# Side chains at the interface of a minibinder and a HicB-like antitoxin

The target is a HicB-like antitoxin domain-containing protein from Parcubacteria group bacterium Gr01-1014_106: MPPTRHQEPVMGERTYTVVFEQDLETGRYIVTVPALRCVTEGETLEEARTMAREAIELELAALKEKGFPVPGETSRPPQPLVERIAVGVP

The starting design is a 91-residue helical minibinder: GKEEALEEFEEMVKKEEKKVEKAEKKVEKVEDEEEKKKFSRLIRHLYFELRMLLRRFKELLKEGDDSDDLADIVAYIEFLEYILENLFEQV

Modelled complex:
């Protein structure tokens, strides 16, 4: 369901898109939160989820305390399309 | 020029890294195990943010001067300074 300006989350809850990518050299996850320009990491996917949540909460708390507007997701950010394509090798 | 701008930004990052290090030492003394783990993850997050900001700054300099994007990076490091000064003072 795409969000609209008339649709509000449950009181005291916001939803953000979180993108996880695994760094092939280290096996660690790089995490980005596009709406907040926030980046973090984690050694496992489970840890990366935890670190993302905590980083988002930290940034939101700081924005609120400074009186800055808290960015929302008024539209879904683009997600990568990942495909496997078979090729012939000479 | 670009070399002077990079040196200035690197010093900003080092300054903030020292503040993160101070916060890390305070977190080492936290008695509640779960709270300590959370603050430790936040410390790792902040180190990672600073490293990524420096990487992004270098990339923008190589691509050509985009003063709006560079100013955004500087503003974000100042925002991180605010976080360090205000959210970790309770530790």
């Amino acid at each position: 369901m795409p969000p609209t300006r008339h649709q509000e989350p449950v009181m005291g809850e916001r939803t953000y898109t979180v993108v996880f990518e695994q760094d092939l050299e280290t096996g660690r996850y790089i995490v980005t939160v596009p709406a907040l320009r926030c980046v973090t990491e984690g050694e496992t996917l489970e840890e990366a989820r935890t670190m993302a949540r905590e980083a988002i909460e930290l940034e939101l708390a700081a924005l609120k305390e400074k009186g800055f507007p808290v960015p929302g997701e008024t539209s879904r950010p683009p997600q990568p399309l990942v495909e496997r394509i078979a090729v012939g090798v000479p | 020029g670009k070399e002077e701008a990079l040196e200035e930004f690197e010093e900003m990052v080092k300054k903030e890294e020292k503040k993160v290090e101070k916060a890390e030492k305070k977190v080492e003394k936290v008695e509640d195990e779960e709270e300590k783990k959370k603050f430790s993850r936040l410390i790792r997050h902040l180190y990672f943010e600073l490293r990524m900001l420096l990487r992004r700054f270098k990339e923008l300099l190589k691509e050509g001067d985009d003063s709006d994007d560079l100013a955004d990076i500087v503003a974000y490091i100042e925002f991180l300074e605010y976080i360090l000064e205000n959210l970790f003072e309770q530790v």

The site combines a target strand, running through R37, V39, T40 and E41, with the neighboring helix, from about E47 to K66. The binder covers it with helices 2 and 3. All structures and binding outcomes here come from computation, not measurement. Each mutant is built on, and compared with, the best design so far, called the incumbent.

## Helix 2 along the target strand

Changing F to P at position 48 gives a large predicted loss. Binder F48, in helix 2, lies across target I30, V39, T40 and E41, and the mutant has no reliable bound model. Proline removes the ring and disrupts helical hydrogen bonding, so either could be responsible.

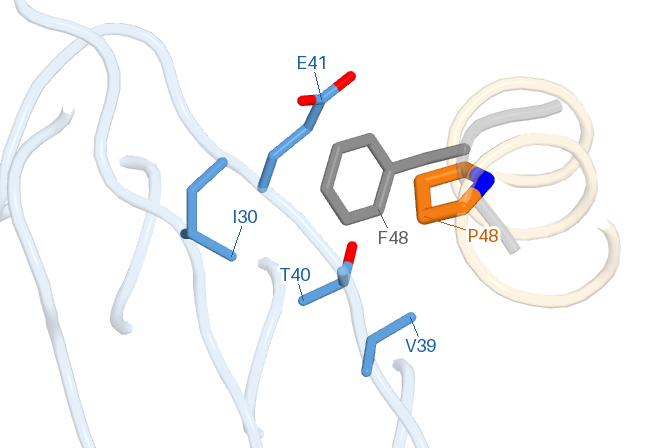
F to P at position 48 near target I30, V39, T40 and E41, with the old side chain gray, the new one orange and target residues blue. Throughout, dashed lines are the polar contacts of just the one model drawn; the description keeps to bonds found in a majority of the models.

With H to Y at position 45, predicted binding is much weaker. Binder H45 hydrogen-bonds to target T40 and the backbone of V39 while resting against A55. Tyrosine stays in that area and reaches target E59 with a hydrogen bond, but both original bonds disappear, as does binder M52's contact with V39. Histidine's compact polar ring seems better matched to the strand.

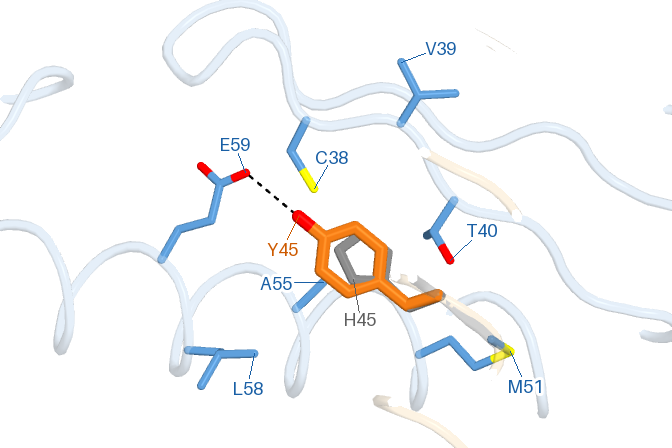
H to Y at position 45, with target V39, T40, A55 and E59.

A mutant combining H to Y at position 45, E to N at position 49 and F to N at position 79 underperforms badly in silico. It cannot be placed dependably on the target. The edits remove the histidine, a glutamate beside target V39 and a helix 3 ring against the target helix. The tyrosine could suffice to explain this, given its result alone.

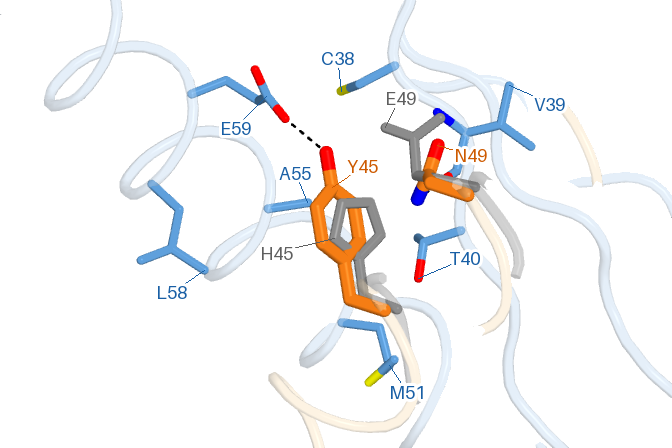
H to Y at position 45 and E to N at position 49, with target V39, T40 and E59.

## Helices 2 and 3 across the site

Together, Y to M at position 76, F to N at position 79 and L to A at position 87 are expected to reduce affinity. In helix 3, position 76 trades a hydrogen bond with target E59 for contact with R37. Binder F79 covers target E59, A62, L63 and K66, whereas asparagine hydrogen-bonds to E59 and K66. Neither residue at 87 holds a steady contact. Lost nonpolar burial is a plausible cause, though no edit is isolated.

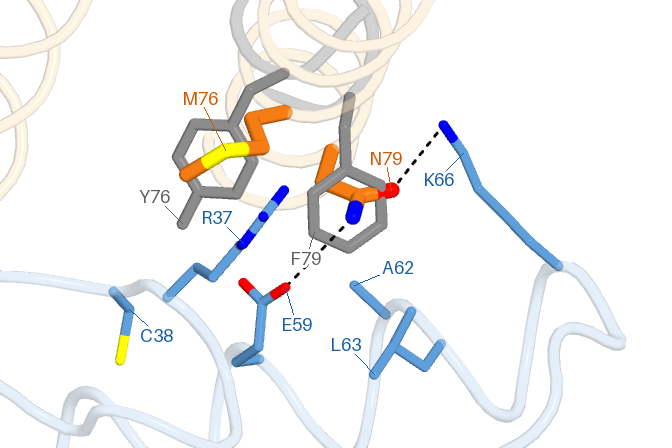
F to N at position 79 and Y to M at position 76, with target R37, E59, A62, L63 and K66.

H to F at position 45 produces a large predicted loss. No trustworthy complex emerges. Phenylalanine cannot make histidine's hydrogen bonds to target V39 and T40, which, along with the tyrosine result, suggests that an aromatic ring is not enough here.

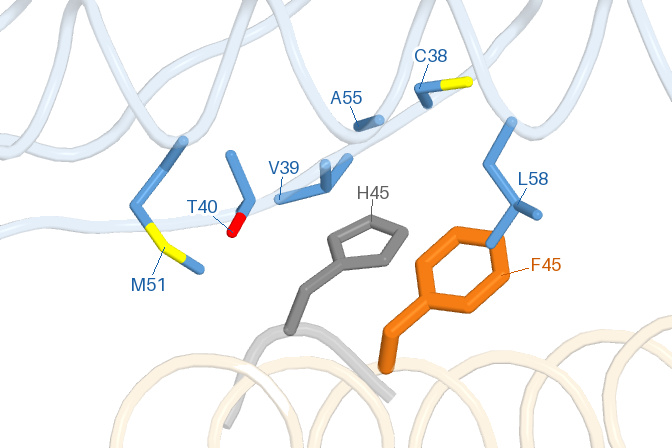
H to F at position 45, with target V39, T40 and A55.

Predicted binding is far weaker with R to K at position 44, F to D at position 48 and L to Y at position 87. The binding geometry becomes uncertain. Binder R44 forms salt bridges with target E41 and E47, and lysine at least keeps the charge. Aspartate replaces a ring with an acid near target E41, making it a likely but unproven culprit.

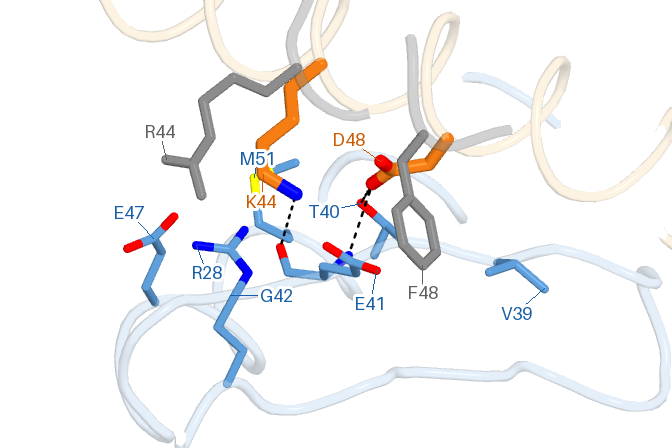
R to K at position 44 and F to D at position 48, with target V39, E41, E47 and M51.

R to H at position 41 is expected to reduce affinity sharply. Binder R41 stretches over target T50 and M51 and pairs with E54. The mutant yields no dependable model, but a shorter, mostly neutral histidine would probably struggle to keep that salt bridge.

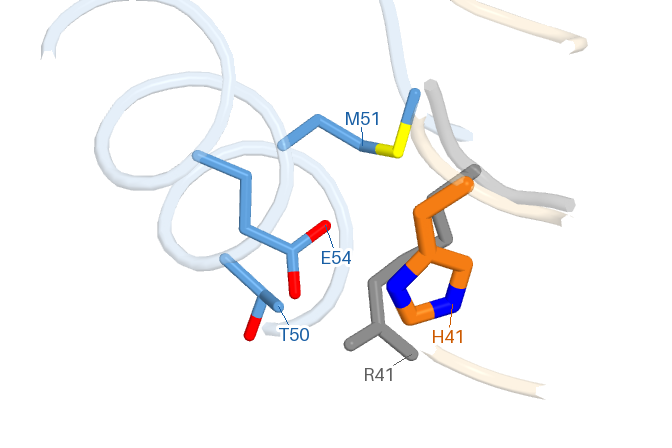
R to H at position 41, with target T50, M51 and E54.

The combination of K to H at position 38, R to N at position 44 and F to W at position 79 strongly underperforms in silico. Its placement is unresolved. Two positive charges leave the neighborhood of target E41, E47 and E54, while a larger ring must fit beside L63. Their separate effects are unknown.

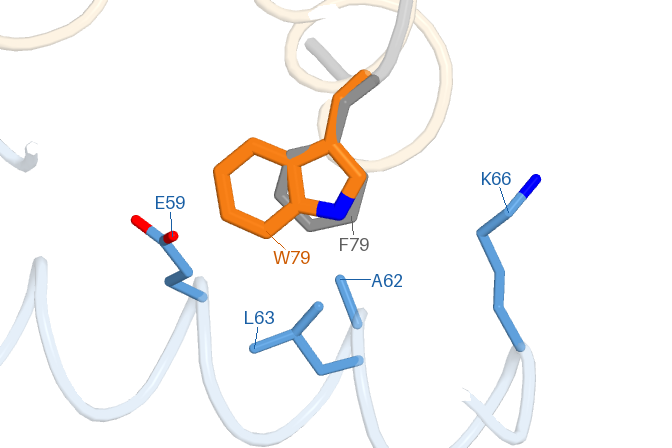
F to W at position 79, laid onto the earlier design's pose, with target E59, A62, L63 and K66.

E to I at position 49, Y to E at position 76 and F to I at position 79 bring a large predicted loss. There is no credible complex to inspect. Binder Y76's hydrogen bond to target E59 gives way to possible repulsion between acids, and F79's ring is gone, but the edit beside target V39 could matter too.

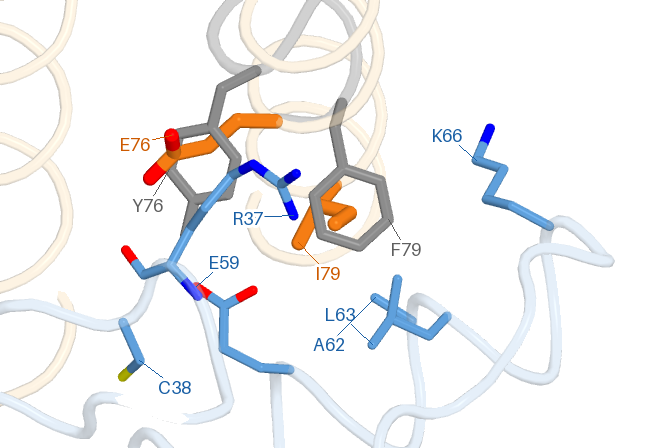
F to I at position 79 and Y to E at position 76, with target R37, E59, A62 and L63.

## Helix 2 near target V39 and E59

After E to G at position 49, predicted binding is much weaker. Binder E49 touches target V39 and sits near the like-charged E59. Glycine keeps no stable contact, and binder Y76 loses its hydrogen bond to E59. Glycine's flexibility may also loosen helix 2.

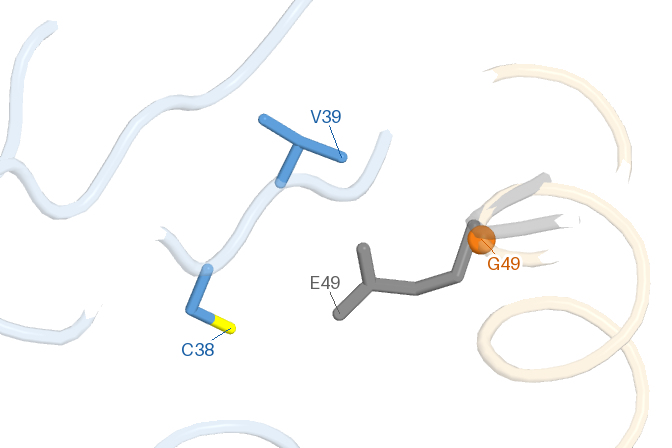
E to G at position 49, with target C38 and V39.

E to K at position 49 gives a predicted loss. Lysine does form a salt bridge with target E59, but the binder shifts. Its H45 leaves the V39 backbone for target M51 and E54, while its K38 and L42 lose contact with E54. The new charge pair apparently does not compensate for the rearrangement.

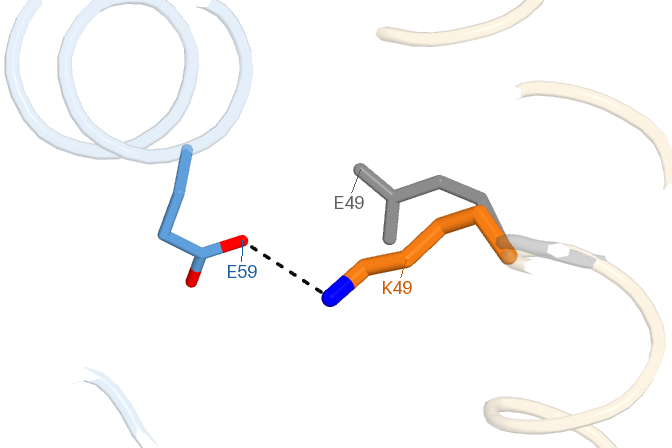
E to K at position 49, with target E59 and the old binder laid onto the new pose.

A mutant carrying L to R at position 42, H to Y at position 45 and F to Y at position 48 falls far short of the incumbent in silico. It settles into no convincing arrangement. Arginine puts a charge where binder L42 meets target E54 and L58, and position 48 gains a hydroxyl. Neither can be judged, since the tyrosine at 45 is heavily penalized alone.

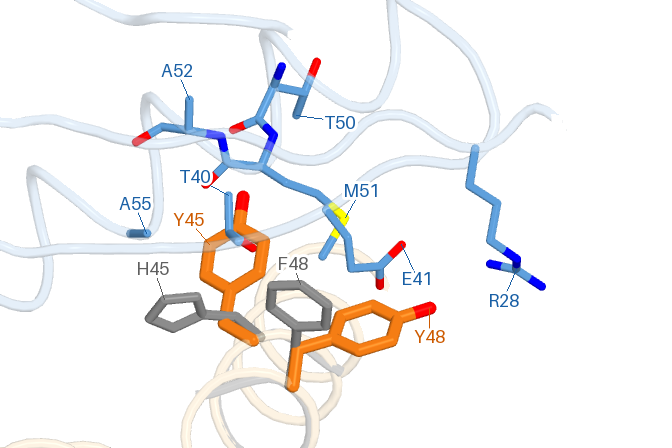
H to Y at position 45 and F to Y at position 48, laid onto the earlier design's pose, with target T40, E41, M51 and A55.

## Helix 3 from target R37 to F68

Y to N at position 82 is a predicted gain, and this mutant becomes the incumbent. Tyrosine lies against target A62 and K66, and asparagine keeps only K66. Binder F79 now reaches target F68 instead of A62, I83 meets target E59, and E85 forms a salt bridge with K66. Binder E49's close approach to E59 disappears, as does D72's salt bridge with target R37. Removing the ring may let helix 3 settle more favorably.

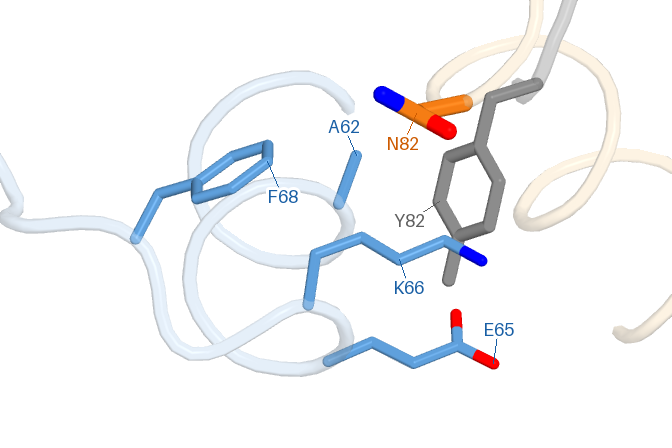
Y to N at position 82, with target A62, E65, K66 and F68.

N to L at position 82 leaves predicted binding about the same, so asparagine stays. Leucine touches target F68 as well as K66, but binder F79 loses F68 and Y76 loses its hydrogen bond to target E59. These changes may cancel, and polarity does not appear essential at 82.

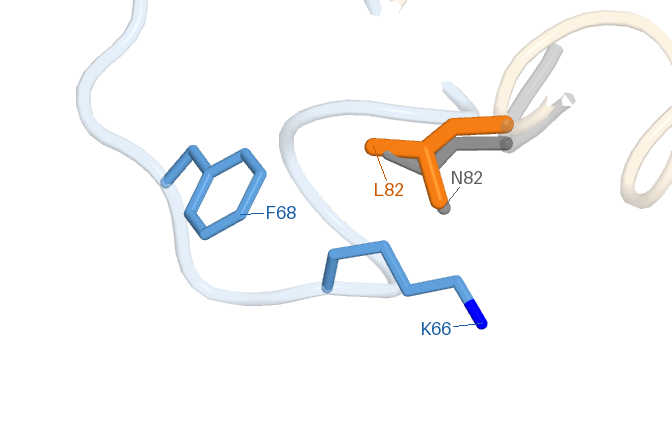
N to L at position 82, with target K66 and F68.

D to S at position 72 is expected to reduce affinity. Both side chains only graze target R37, so the contacts do not explain the result. Longer-range attraction between aspartate and arginine is one possibility.

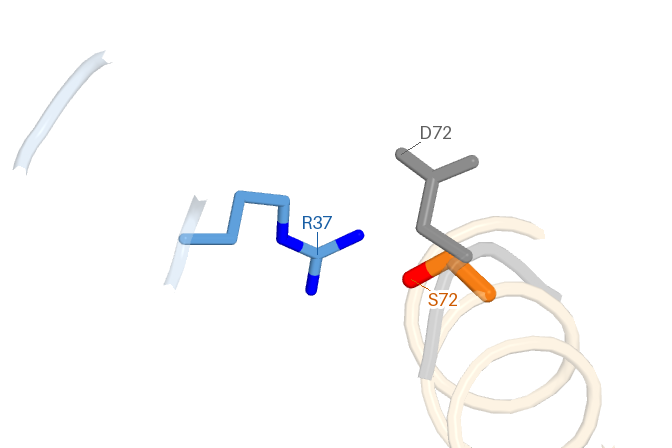
D to S at position 72, with target R37.

With M to H at position 52, Y to I at position 76 and N to Y at position 86, predicted binding is stronger, and all three edits enter the incumbent. Position 52, in helix 2, still touches target V39, although binder E49 loses its hold there. Isoleucine keeps contact with target R37 but gives up the hydrogen bond to E59. Position 86 exchanges a hydrogen bond with target E65 for broader coverage of L58, A61, A62 and E65. That burial could help, but the credit belongs to the set.

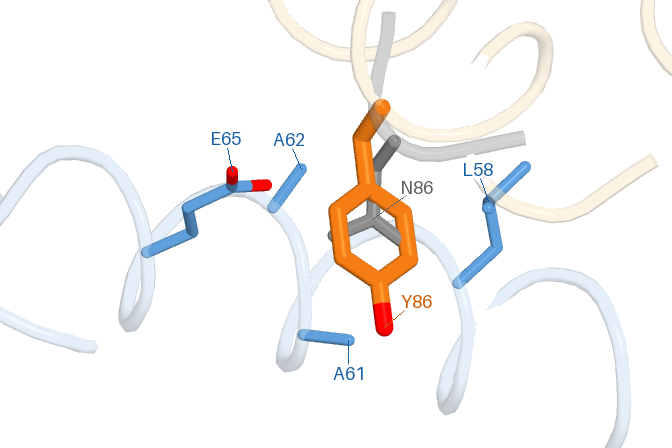
N to Y at position 86, with target L58, A61, A62 and E65.

## The middle of helix 2

E to N at position 49 causes a large predicted loss. The mutant has no reliable bound structure, even though the incumbent's E49 only brushes target R37, C38 and V39. Direct contacts do not account for this sensitivity.

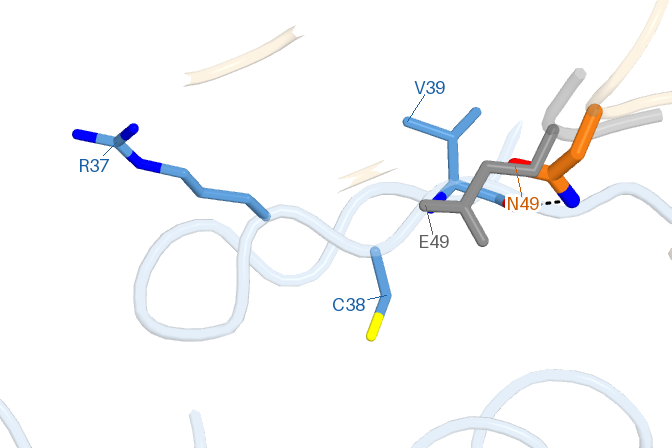
E to N at position 49, with target R37, C38 and V39.

Combining H to Y at position 45, Y to K at position 47 and E to N at position 49 makes predicted binding far weaker. Again, the placement is uncertain. Binder Y47 has no lasting target contact, and each of the other edits gives a large predicted loss alone, so little can be learned about the lysine.

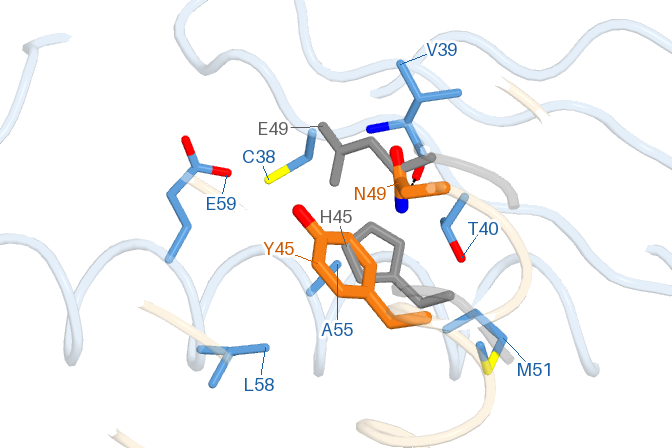
H to Y at position 45 and E to N at position 49, with target V39, T40 and E59.

The mutant with L to A at position 42, H to Y at position 45 and R to A at position 56 underperforms in silico. Alanine at 42 loses target E54 and scarcely reaches L58, and binder L87 also loses L58. Tyrosine extends to L58 but lacks histidine's hydrogen bonds to the strand. Position 56 has no steady contact either way. The smaller residue at 42 may make room for tyrosine, though this is not tested separately.

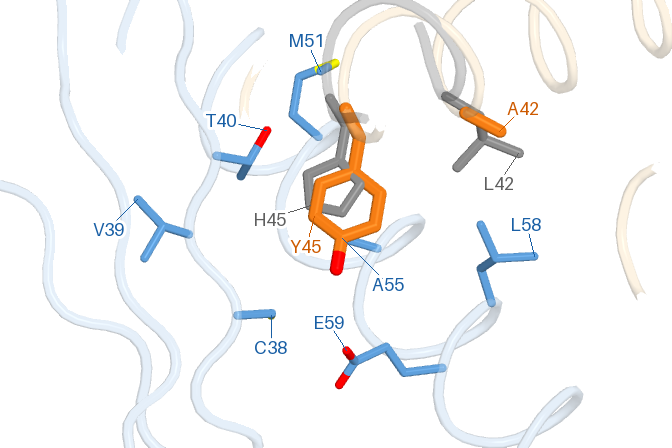
H to Y at position 45 and L to A at position 42, with target V39, T40, A55 and L58.

## The interface as a whole

The best design carries M to H at position 52, Y to I at position 76, Y to N at position 82 and N to Y at position 86. It outperforms the start in silico and has a confidently modelled interface.

Its sequence is: GKEEALEEFEEMVKKEEKKVEKAEKKVEKVEDEEEKKKFSRLIRHLYFELRHLLRRFKELLKEGDDSDDLADIVAIIEFLENILEYLFEQV

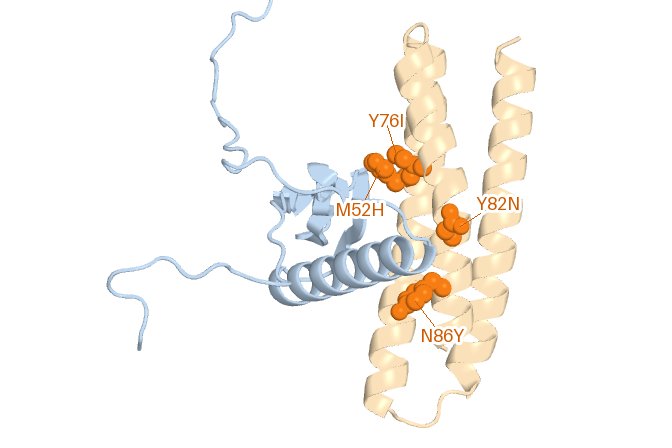
The final complex, with the target pale blue, the binder pale orange and side chains that differ from the start as orange spheres.

On binder helix 2, the predictions favor histidine at 45 for hydrogen bonds to target V39 and T40, arginine at 41 to pair with target E54, and glutamate at 49, whose role remains unexplained. Binder F48 covering the strand, R44 pairing with target E41 and E47, and L42 against target L58 also carry the modelled interface, though the evidence for those exact side chains is thinner.

On helix 3, the predictions favor aspartate at 72 near target R37 and a side chain smaller than tyrosine at 82. The best model covers the target helix from L58 to E65 with binder F79, I83, Y86 and L87, while binder E85 pairs with target K66. Binder H52 and I76, like Y86, are supported only in combination.

The predictions argue against tyrosine or phenylalanine at binder position 45, proline at 48, histidine at 41, serine at 72, and glycine, asparagine or lysine at 49. They favor keeping helix 2 hydrogen-bonded to the strand over gaining a new polar contact with target E59 at the cost of those bonds.